A binder for this site has to cover hydrophobic side chains on neighbouring helices while accommodating the glutamines and threonines among them, whose polar groups are costly to bury without a partner. The target is a STAS domain-containing protein from an unclassified Neptuniibacter, and the sequence shown may be one domain of it.

Target sequence: MMDANSVLAMPEELSIANVTEWQQKLGNYLNSVDSVVLDGAQLSRVDTAALQLLTAFCLKAQNLQKSVEWKNPSDSLVKTACQLGLEKTLSLKND

Starting minibinder, 87 residues: SKEEIEELRKLYAEIEENGDYSKESLERVVEVMEEAFTDKDAQAIIKKYKRLLLVPDEEVVKDEETLRESKKTIFEAFFKRMLKAAQ

Backbone model:
């Protein structure tokens, strides 16, 4: 299921309702890959718990020296991240 | 106001020096931010940061060190964003 080059498909909703499940999924994924690629094509609903989880995940990936890349980040996710000054931390803006 | 901005800088320095990203410390900063920035757009942004910083965290991030680093990063983003708005 997971390999060094796998892309993790994010759900349509990431929120307090499922964040505990996704903490485990993201943790397992992070341990199974050399670089992180998150597919946001489905991801349209993100609340503040989800943003906290994603921030923690991206920081942990950075601590493990694993790159993070997004495929298909939604406009709403990018807009929210930029509004909160987290776009660089979440790998949603190139330097 | 300049007085409120200086209080925020002092609070930031105290939290950073002590490494105290507790709910109590962050609530204090949020309260001063709410007083300092009264316009509708600023209040909406502060509310998002408040939810982000003060949500019960043990269900989201169970590693205390990672949680602390996440809160620190979010707090720093909050402060930078709001001080830029004060220019």
């Amino acid at each position: 299921m997971m390999d060094a080059n796998s892309v993790l498909a994010m759900p349509e909703e990431l929120s307090i309702a499922n964040v505990t499940e996704w903490q485990q999924k993201l943790g397992n994924y992070l341990n199974s890959v050399d670089s992180v690629v998150l597919d946001g094509a489905q991801l349209s609903r993100v609340d503040t718990a989800a943003l906290q989880l994603l921030t923690a995940f991206c920081l942990k990936a950075q601590n493990l020296q694993k790159s993070v890349e997004w495929k298909n980040p939604s406009d709403s996710l990018v807009k929210t991240a930029c509004q909160l000054g987290l776009e660089k931390t979440l790998s949603l803006k190139n330097d | 106001s300049k007085e409120e901005i200086e209080e925020l800088r002092k609070l930031y320095a105290e939290i950073e020096e002590n490494g105290d990203y507790s709910k109590e410390s962050l609530e204090r900063v949020v309260e001063v931010m709410e007083e300092a920035f009264t316009d509708k757009d600023a209040q909406a942004i502060i509310k998002k940061y408040k939810r982000l910083l003060l949500v019960p965290d043990e269900e989201v991030v169970k590693d205390e060190e990672t949680l602390r680093e996440s809160k620190k990063t979010i707090f720093e983003a909050f402060f930078k964003r709001m001080l830029k708005a004060a220019q």

Every structure and outcome here reflects a computational prediction, not a laboratory measurement. Each variant is made from the working design, the best so far, and compared with it.

## V55T

What follows from V55T, which puts a hydroxyl in the loop between binder helices 3 and 4? The replacement is predicted to be neutral and is not kept. Either side chain only grazes target Gln52. Binder Leu52 loses its packing on target Gln52, and binder Val60 its contacts with target Val19 and Gln23, at no evident cost.

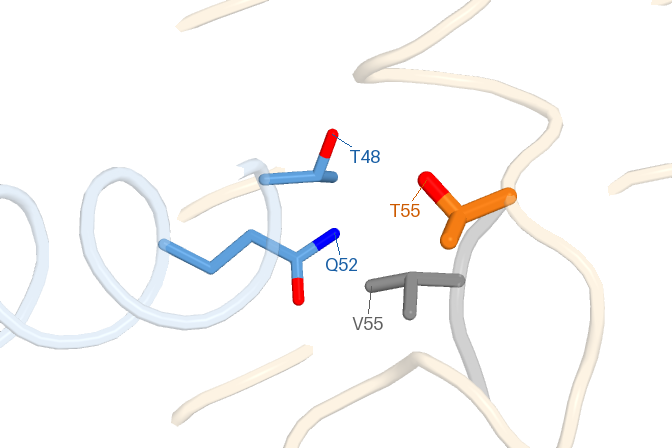
V55T, with the old side chain in gray, the new one in orange, and target Thr48 and Gln52 in blue. Only one of the repeated predictions is pictured each time, with dashes for its possible hydrogen bonds; some don't hold up in repeat predictions, and the text doesn't count them.

## T73L

Does T73L, a larger and more hydrophobic side chain on binder helix 4, make a difference? The variant ranks about the same, so threonine stays. Threonine rests against target Leu59 and Thr89, whereas leucine meets only Leu59, so its extra carbon finds no new partner.

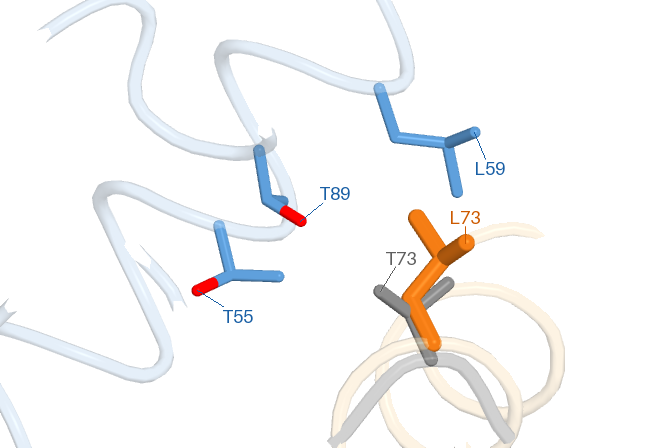
T73L beside target Thr55, Leu59 and Thr89.

## S70L

How does S70L, about a turn earlier on helix 4, fare? It ranks better and becomes the working design. Serine packs only against target Ala56, while leucine also reaches Gln52 and Thr55. Covering more of this target helix probably outweighs the losses elsewhere, which include hydrogen bonds from binder Lys48 to target Gln83 and from binder Asp57 to target Gln52.

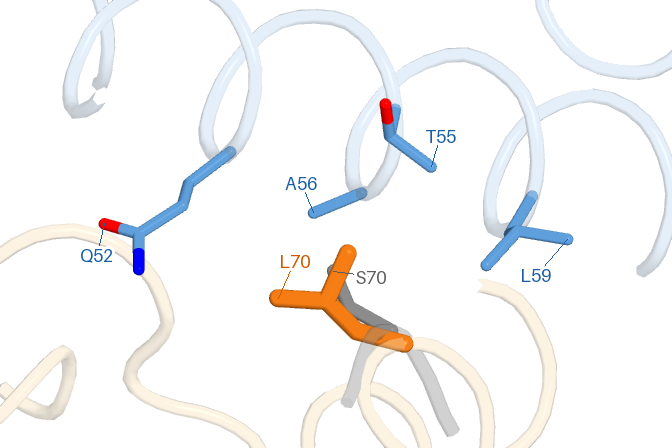
S70L with target Gln52, Thr55, Ala56 and Leu59.

## E59Q

What happens when E59Q removes a negative charge from the binder loop? Predicted affinity is essentially unchanged, and glutamate is retained. Glutamate brushes target Gln23. Glutamine also approaches target Ile16, Val19 and Thr20, but all these contacts are faint. Binder Lys48 regains its hydrogen bond to target Gln83 without lifting the ranking.

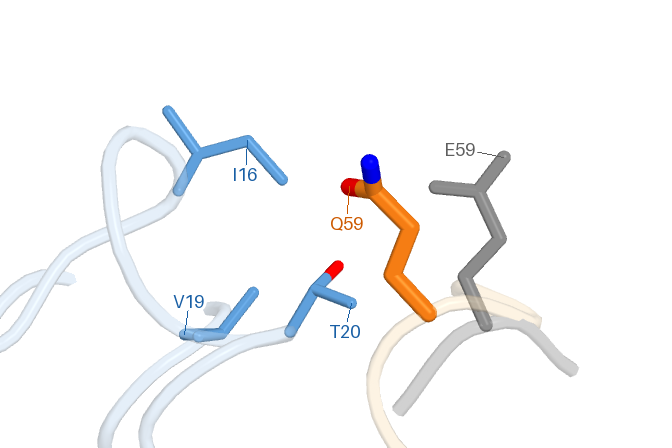
E59Q near target Ile16, Val19 and Thr20.

## Y49A

What is the effect of Y49A, which trims an aromatic side chain on binder helix 3 to a methyl group? It is predicted to be harmful and is set aside. Tyrosine lies against target Leu84 and hydrogen-bonds to its backbone, whereas alanine hardly reaches it. Binder Lys48 also stops packing there. New polar contacts from binder Arg81 to target Cys82 and Glu87 apparently cannot make up for uncovering that leucine.

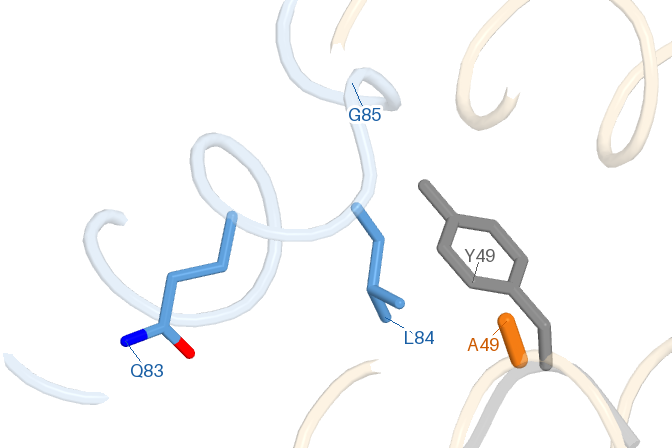
Y49A with target Gln83, Leu84 and Gly85.

## V55E/D57S

Does it matter if V55E/D57S shifts a negative charge along the binder loop? Predicted affinity increases, and both replacements are carried forward. Both positions only skim target Gln52 before and after, so their own contacts do not explain the gain. The hydrogen bond from binder Lys48 to target Gln83 returns, but it also did so with the neutral E59Q. Neither replacement can be credited alone.

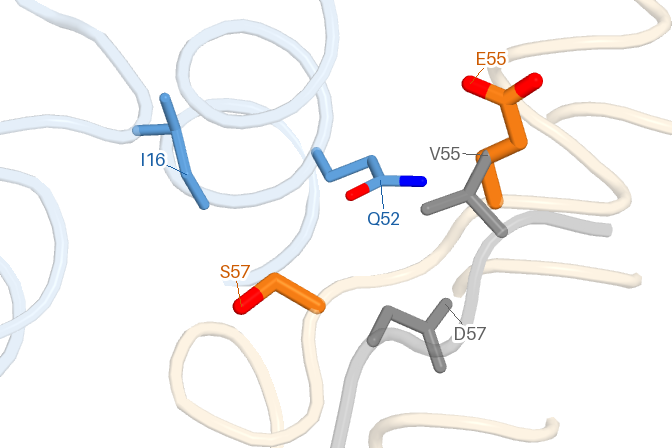
V55E/D57S near target Ile16 and Gln52.

## R51N

How does helix 3 respond to R51N, a shorter and uncharged side chain? The replacement is predicted to be harmless, though it brings no gain and is not adopted. Arginine hydrogen-bonds to target Thr48 in the working design, and asparagine packs against it instead, suggesting that this bond is dispensable.

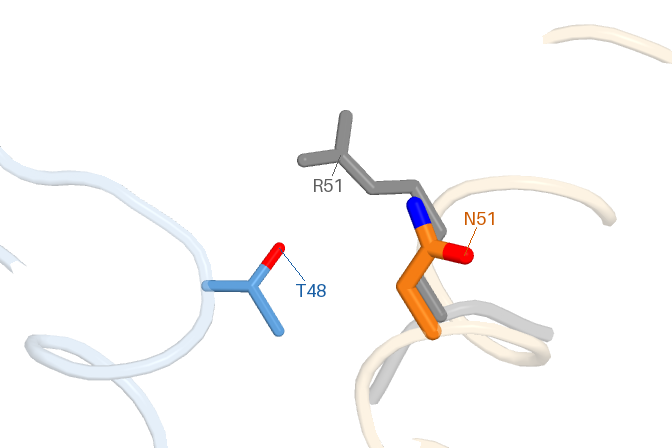
R51N beside target Thr48.

## R81Q

What comes of R81Q, late in binder helix 4? The variant ranks level with the working design, which keeps arginine. Both side chains hydrogen-bond to the backbone of target Cys82 and Gln83, while packing moves from target Gln83 to Leu84 and Gly85. An uncharged donor seems to serve this stretch of backbone equally well.

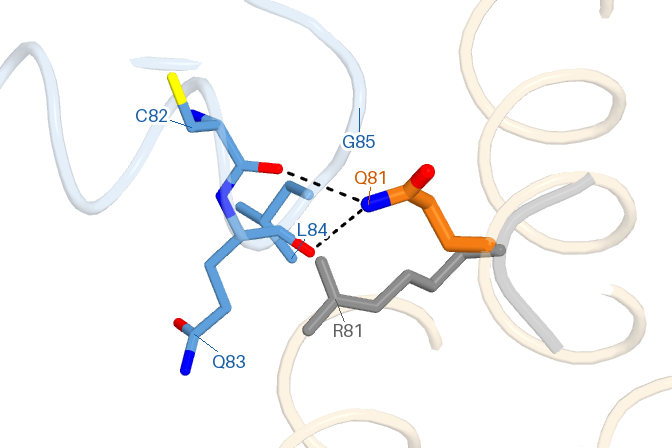
R81Q with target Cys82, Gln83, Leu84 and Gly85.

## V29F

What does V29F do by placing an aromatic ring on binder helix 2? It is predicted to be beneficial and joins the working design. Neither residue has a steady contact with the target, so the interface offers no explanation. The ring might improve packing within the binder, but that is conjecture.

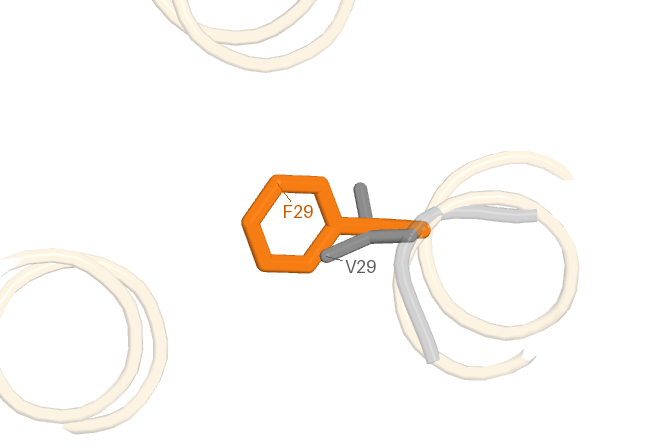
V29F, with no target residue close enough to be drawn.

## V60M

How does the binder loop take V60M, which swaps a compact hydrophobic side chain for a long, flexible one? Predicted affinity decreases, so valine stays. Valine nestles among target Val19, Ala49, Gln52 and Leu53, and its backbone hydrogen-bonds to target Gln23. Methionine retains only Gln52 and Leu53, and binder Leu52 loses its packing on target Leu51. The longer chain probably fits poorly and displaces the loop.

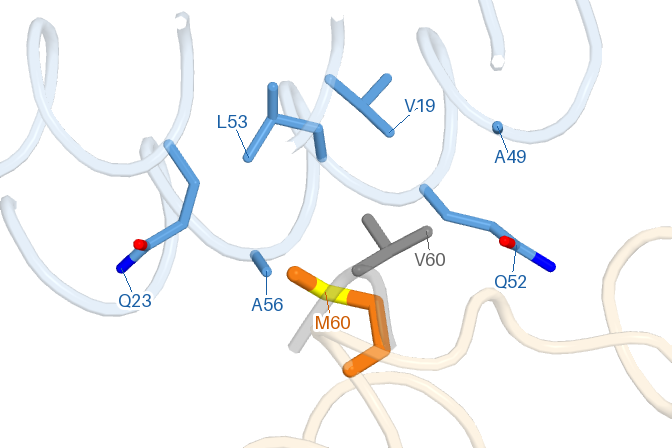
V60M among target Val19, Gln23, Ala49, Gln52, Leu53 and Ala56.

## E59N

Does E59N, a short amide in the binder loop, change the picture? It is predicted to be neutral and is left out. Like glutamine before it, asparagine adds glancing contacts with target Ile16, Val19 and Thr20 to the one glutamate makes with Gln23, but settles against none of them.

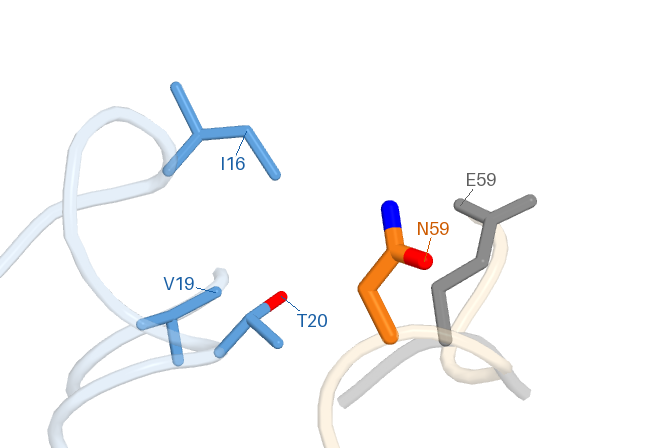
E59N near target Ile16, Val19 and Thr20.

## E35K

What if E35K reverses a charge on binder helix 2? The ranking hardly moves, and the working design stands. Neither glutamate nor lysine stays in contact with the target, which may be why the sign of the charge counts for so little.

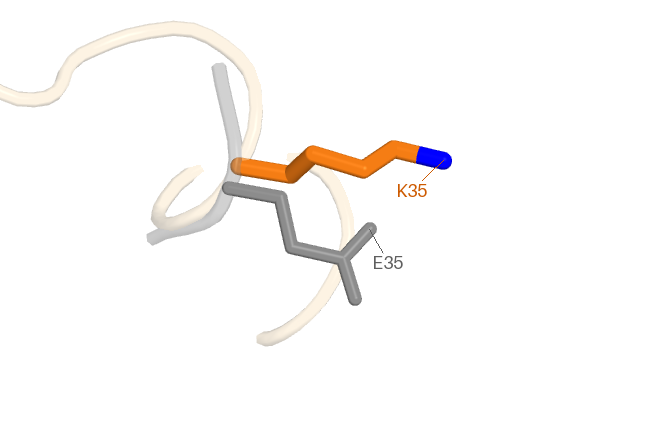
E35K, with no target residue near enough to show.

## T66R

How does T66R, a long positive side chain early in helix 4, compare? Predicted affinity holds steady, and threonine remains. Arginine gives up threonine's packing on target Ala56 and lies against target Lys60, while binder Leu70 picks up contact with Ala56. Binder Ser57 also gains a hydrogen bond to target Gln52. The exchanges appear to balance.

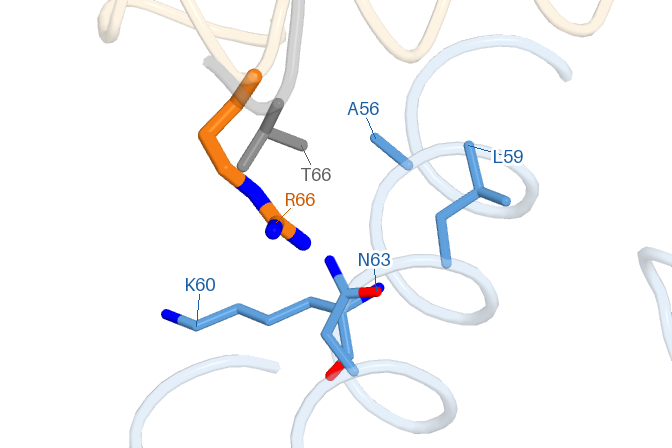
T66R with target Ala56, Leu59, Lys60 and Asn63.

## Y49F

What happens when Y49F removes just the tyrosine hydroxyl on helix 3? The replacement is predicted to be harmless, but is not carried forward. Phenylalanine loses the hydrogen bond to the backbone of target Leu84 yet still packs against that residue, now joined by binder Leu52. Read alongside Y49A, this suggests that the ring matters more than the hydroxyl.

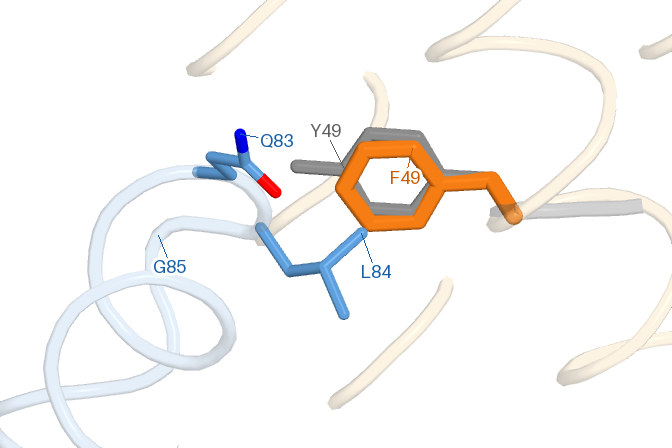
Y49F with target Gln83, Leu84 and Gly85.

## K48H/L70D

What results from K48H/L70D, which alters helices 3 and 4 together? The variant ranks far worse and is dropped. In the working design, binder Lys48 hydrogen-bonds to target Gln83 and leans on Leu84, while binder Leu70 covers target Gln52 and Thr55. The variant cannot be placed reliably on the target, so its contacts are unknown. Burying a charged aspartate where leucine sits is a plausible cause, but the histidine may contribute too.

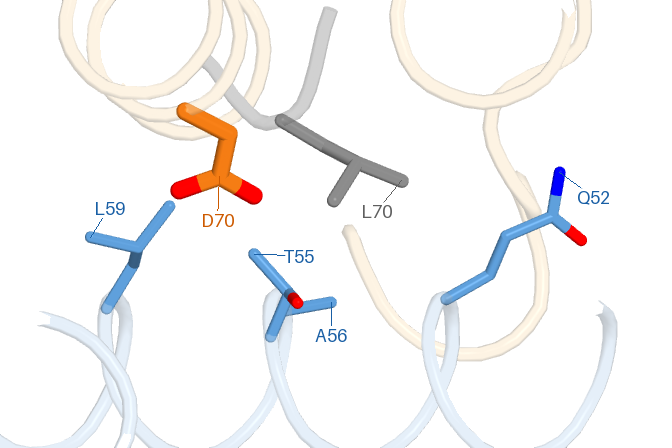
L70D, one replacement of the pair, with target Gln52, Thr55, Ala56 and Leu59.

## E59L

How does E59L, a hydrophobic residue in the binder loop, perform? It ranks about the same, and glutamate is kept. Where glutamate grazes target Gln23, leucine also lightly touches Ile16, Val19 and Thr20. Acid, amides and leucine all rank alike here, probably because none engages the target closely.

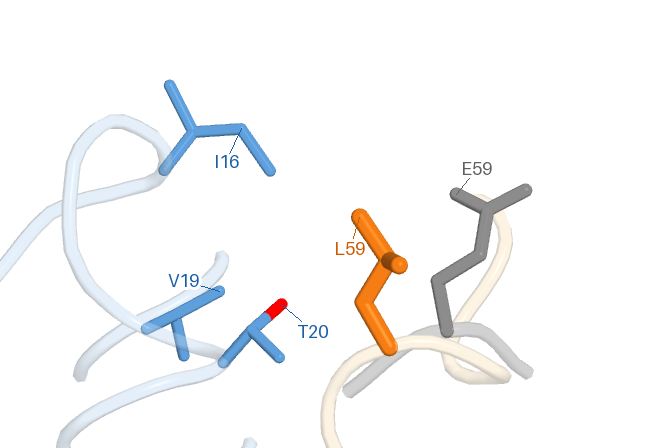
E59L near target Ile16, Val19 and Thr20.

## E55D

Does shortening an acidic loop side chain with E55D have an effect? The replacement is predicted to be neutral and is not taken up. Both residues make only marginal contact with target Thr48 and Gln52, so the exact reach of the carboxylate seems unimportant.

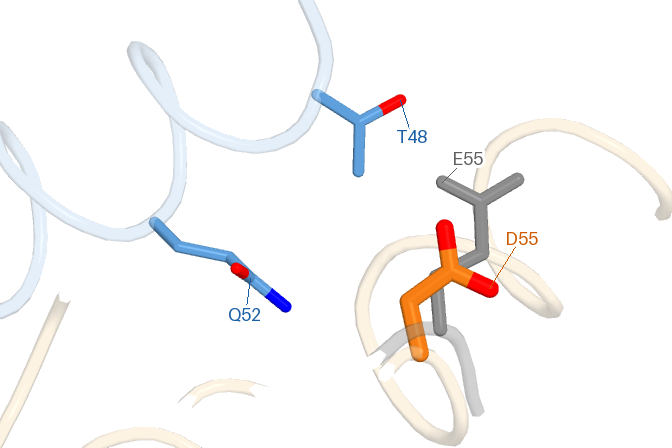
E55D beside target Thr48 and Gln52.

## R51T/P56Q

What about R51T/P56Q, which removes a charge from helix 3 and a proline from the loop? Predicted affinity stays much the same, and neither replacement is kept. Threonine packs against target Thr48, which arginine now only brushes. Proline skims target Gln52, and glutamine adds equally faint contacts with Ile16 and Ala49. The pair is tolerated, although its separate effects are unknown.

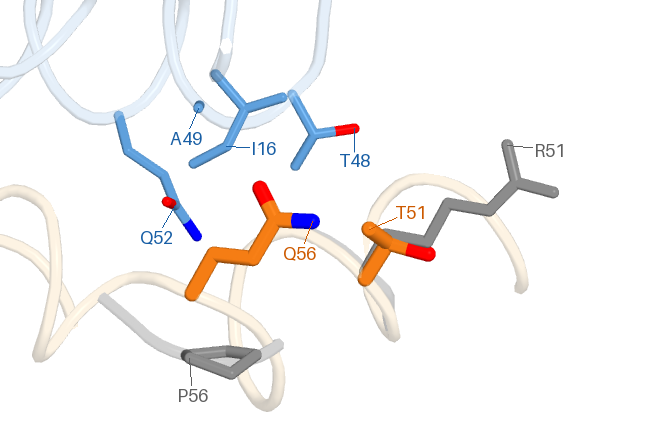
R51T/P56Q with target Ile16, Thr48, Ala49 and Gln52.

## E69L

How does E69L, trading an acid for a hydrophobic residue on helix 4, turn out? It is predicted to be neutral, leaving the working design unchanged. Glutamate hydrogen-bonds to target Asn63, whereas leucine rests on target Leu59. A polar contact seems to be exchanged for a nonpolar one of similar worth.

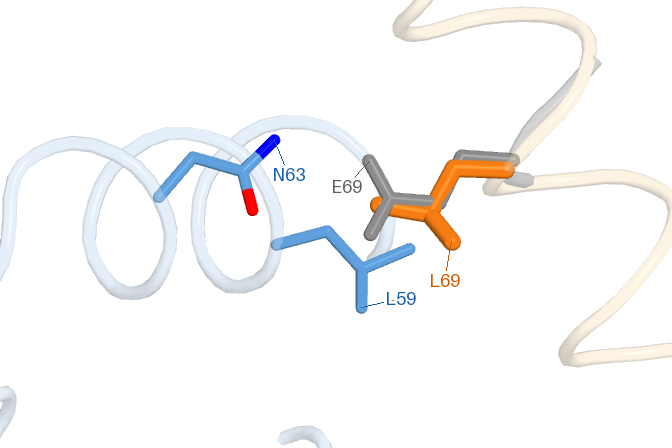
E69L beside target Leu59 and Asn63.

## The final design

The best design overall carries V29F/V55E/D57S/S70L. It ranks far better than the start, and its interface is predicted with confidence.

Final sequence: SKEEIEELRKLYAEIEENGDYSKESLERFVEVMEEAFTDKDAQAIIKKYKRLLLEPSEEVVKDEETLRELKKTIFEAFFKRMLKAAQ

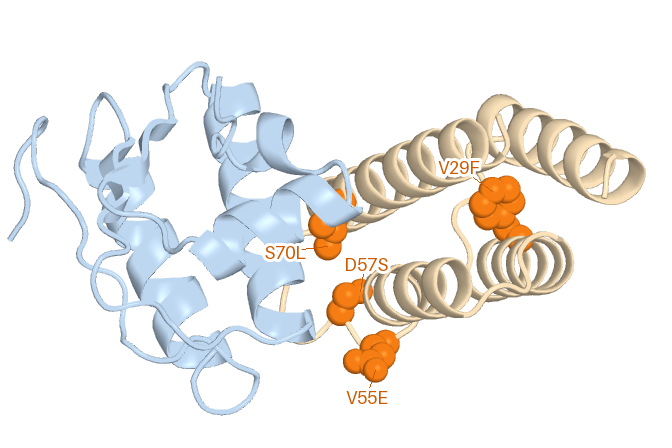
The whole final complex, with the target in pale blue, the binder in pale orange and side chains that differ from the start as orange spheres.

## What this target wants

The predictions favor well-fitted hydrophobic side chains across helix 3, the loop and helix 4. Binder position 49 suits an aromatic ring against target Leu84, with the hydroxyl optional. Position 60 suits a compact valine among target Val19, Ala49, Gln52 and Leu53. Position 70 suits leucine over serine, lying across target Gln52 and Thr55. Binder Ile45, Leu52, Val61 and Thr66 add further modelled packing.

Around these, binder Lys48 and Arg81 hydrogen-bond to target Gln83, and binder Glu69 to target Asn63. Positions 69 and 81 accept the alternatives tried, as do 51, 59, 66 and 73, so an extra contact does not by itself raise predicted affinity. The predictions also favor binder Phe29 and the Glu55/Ser57 pair, for reasons the contacts leave open. They argue against cutting position 49 down to alanine, lengthening position 60 to methionine and, most strongly, combining histidine at 48 with aspartate at 70.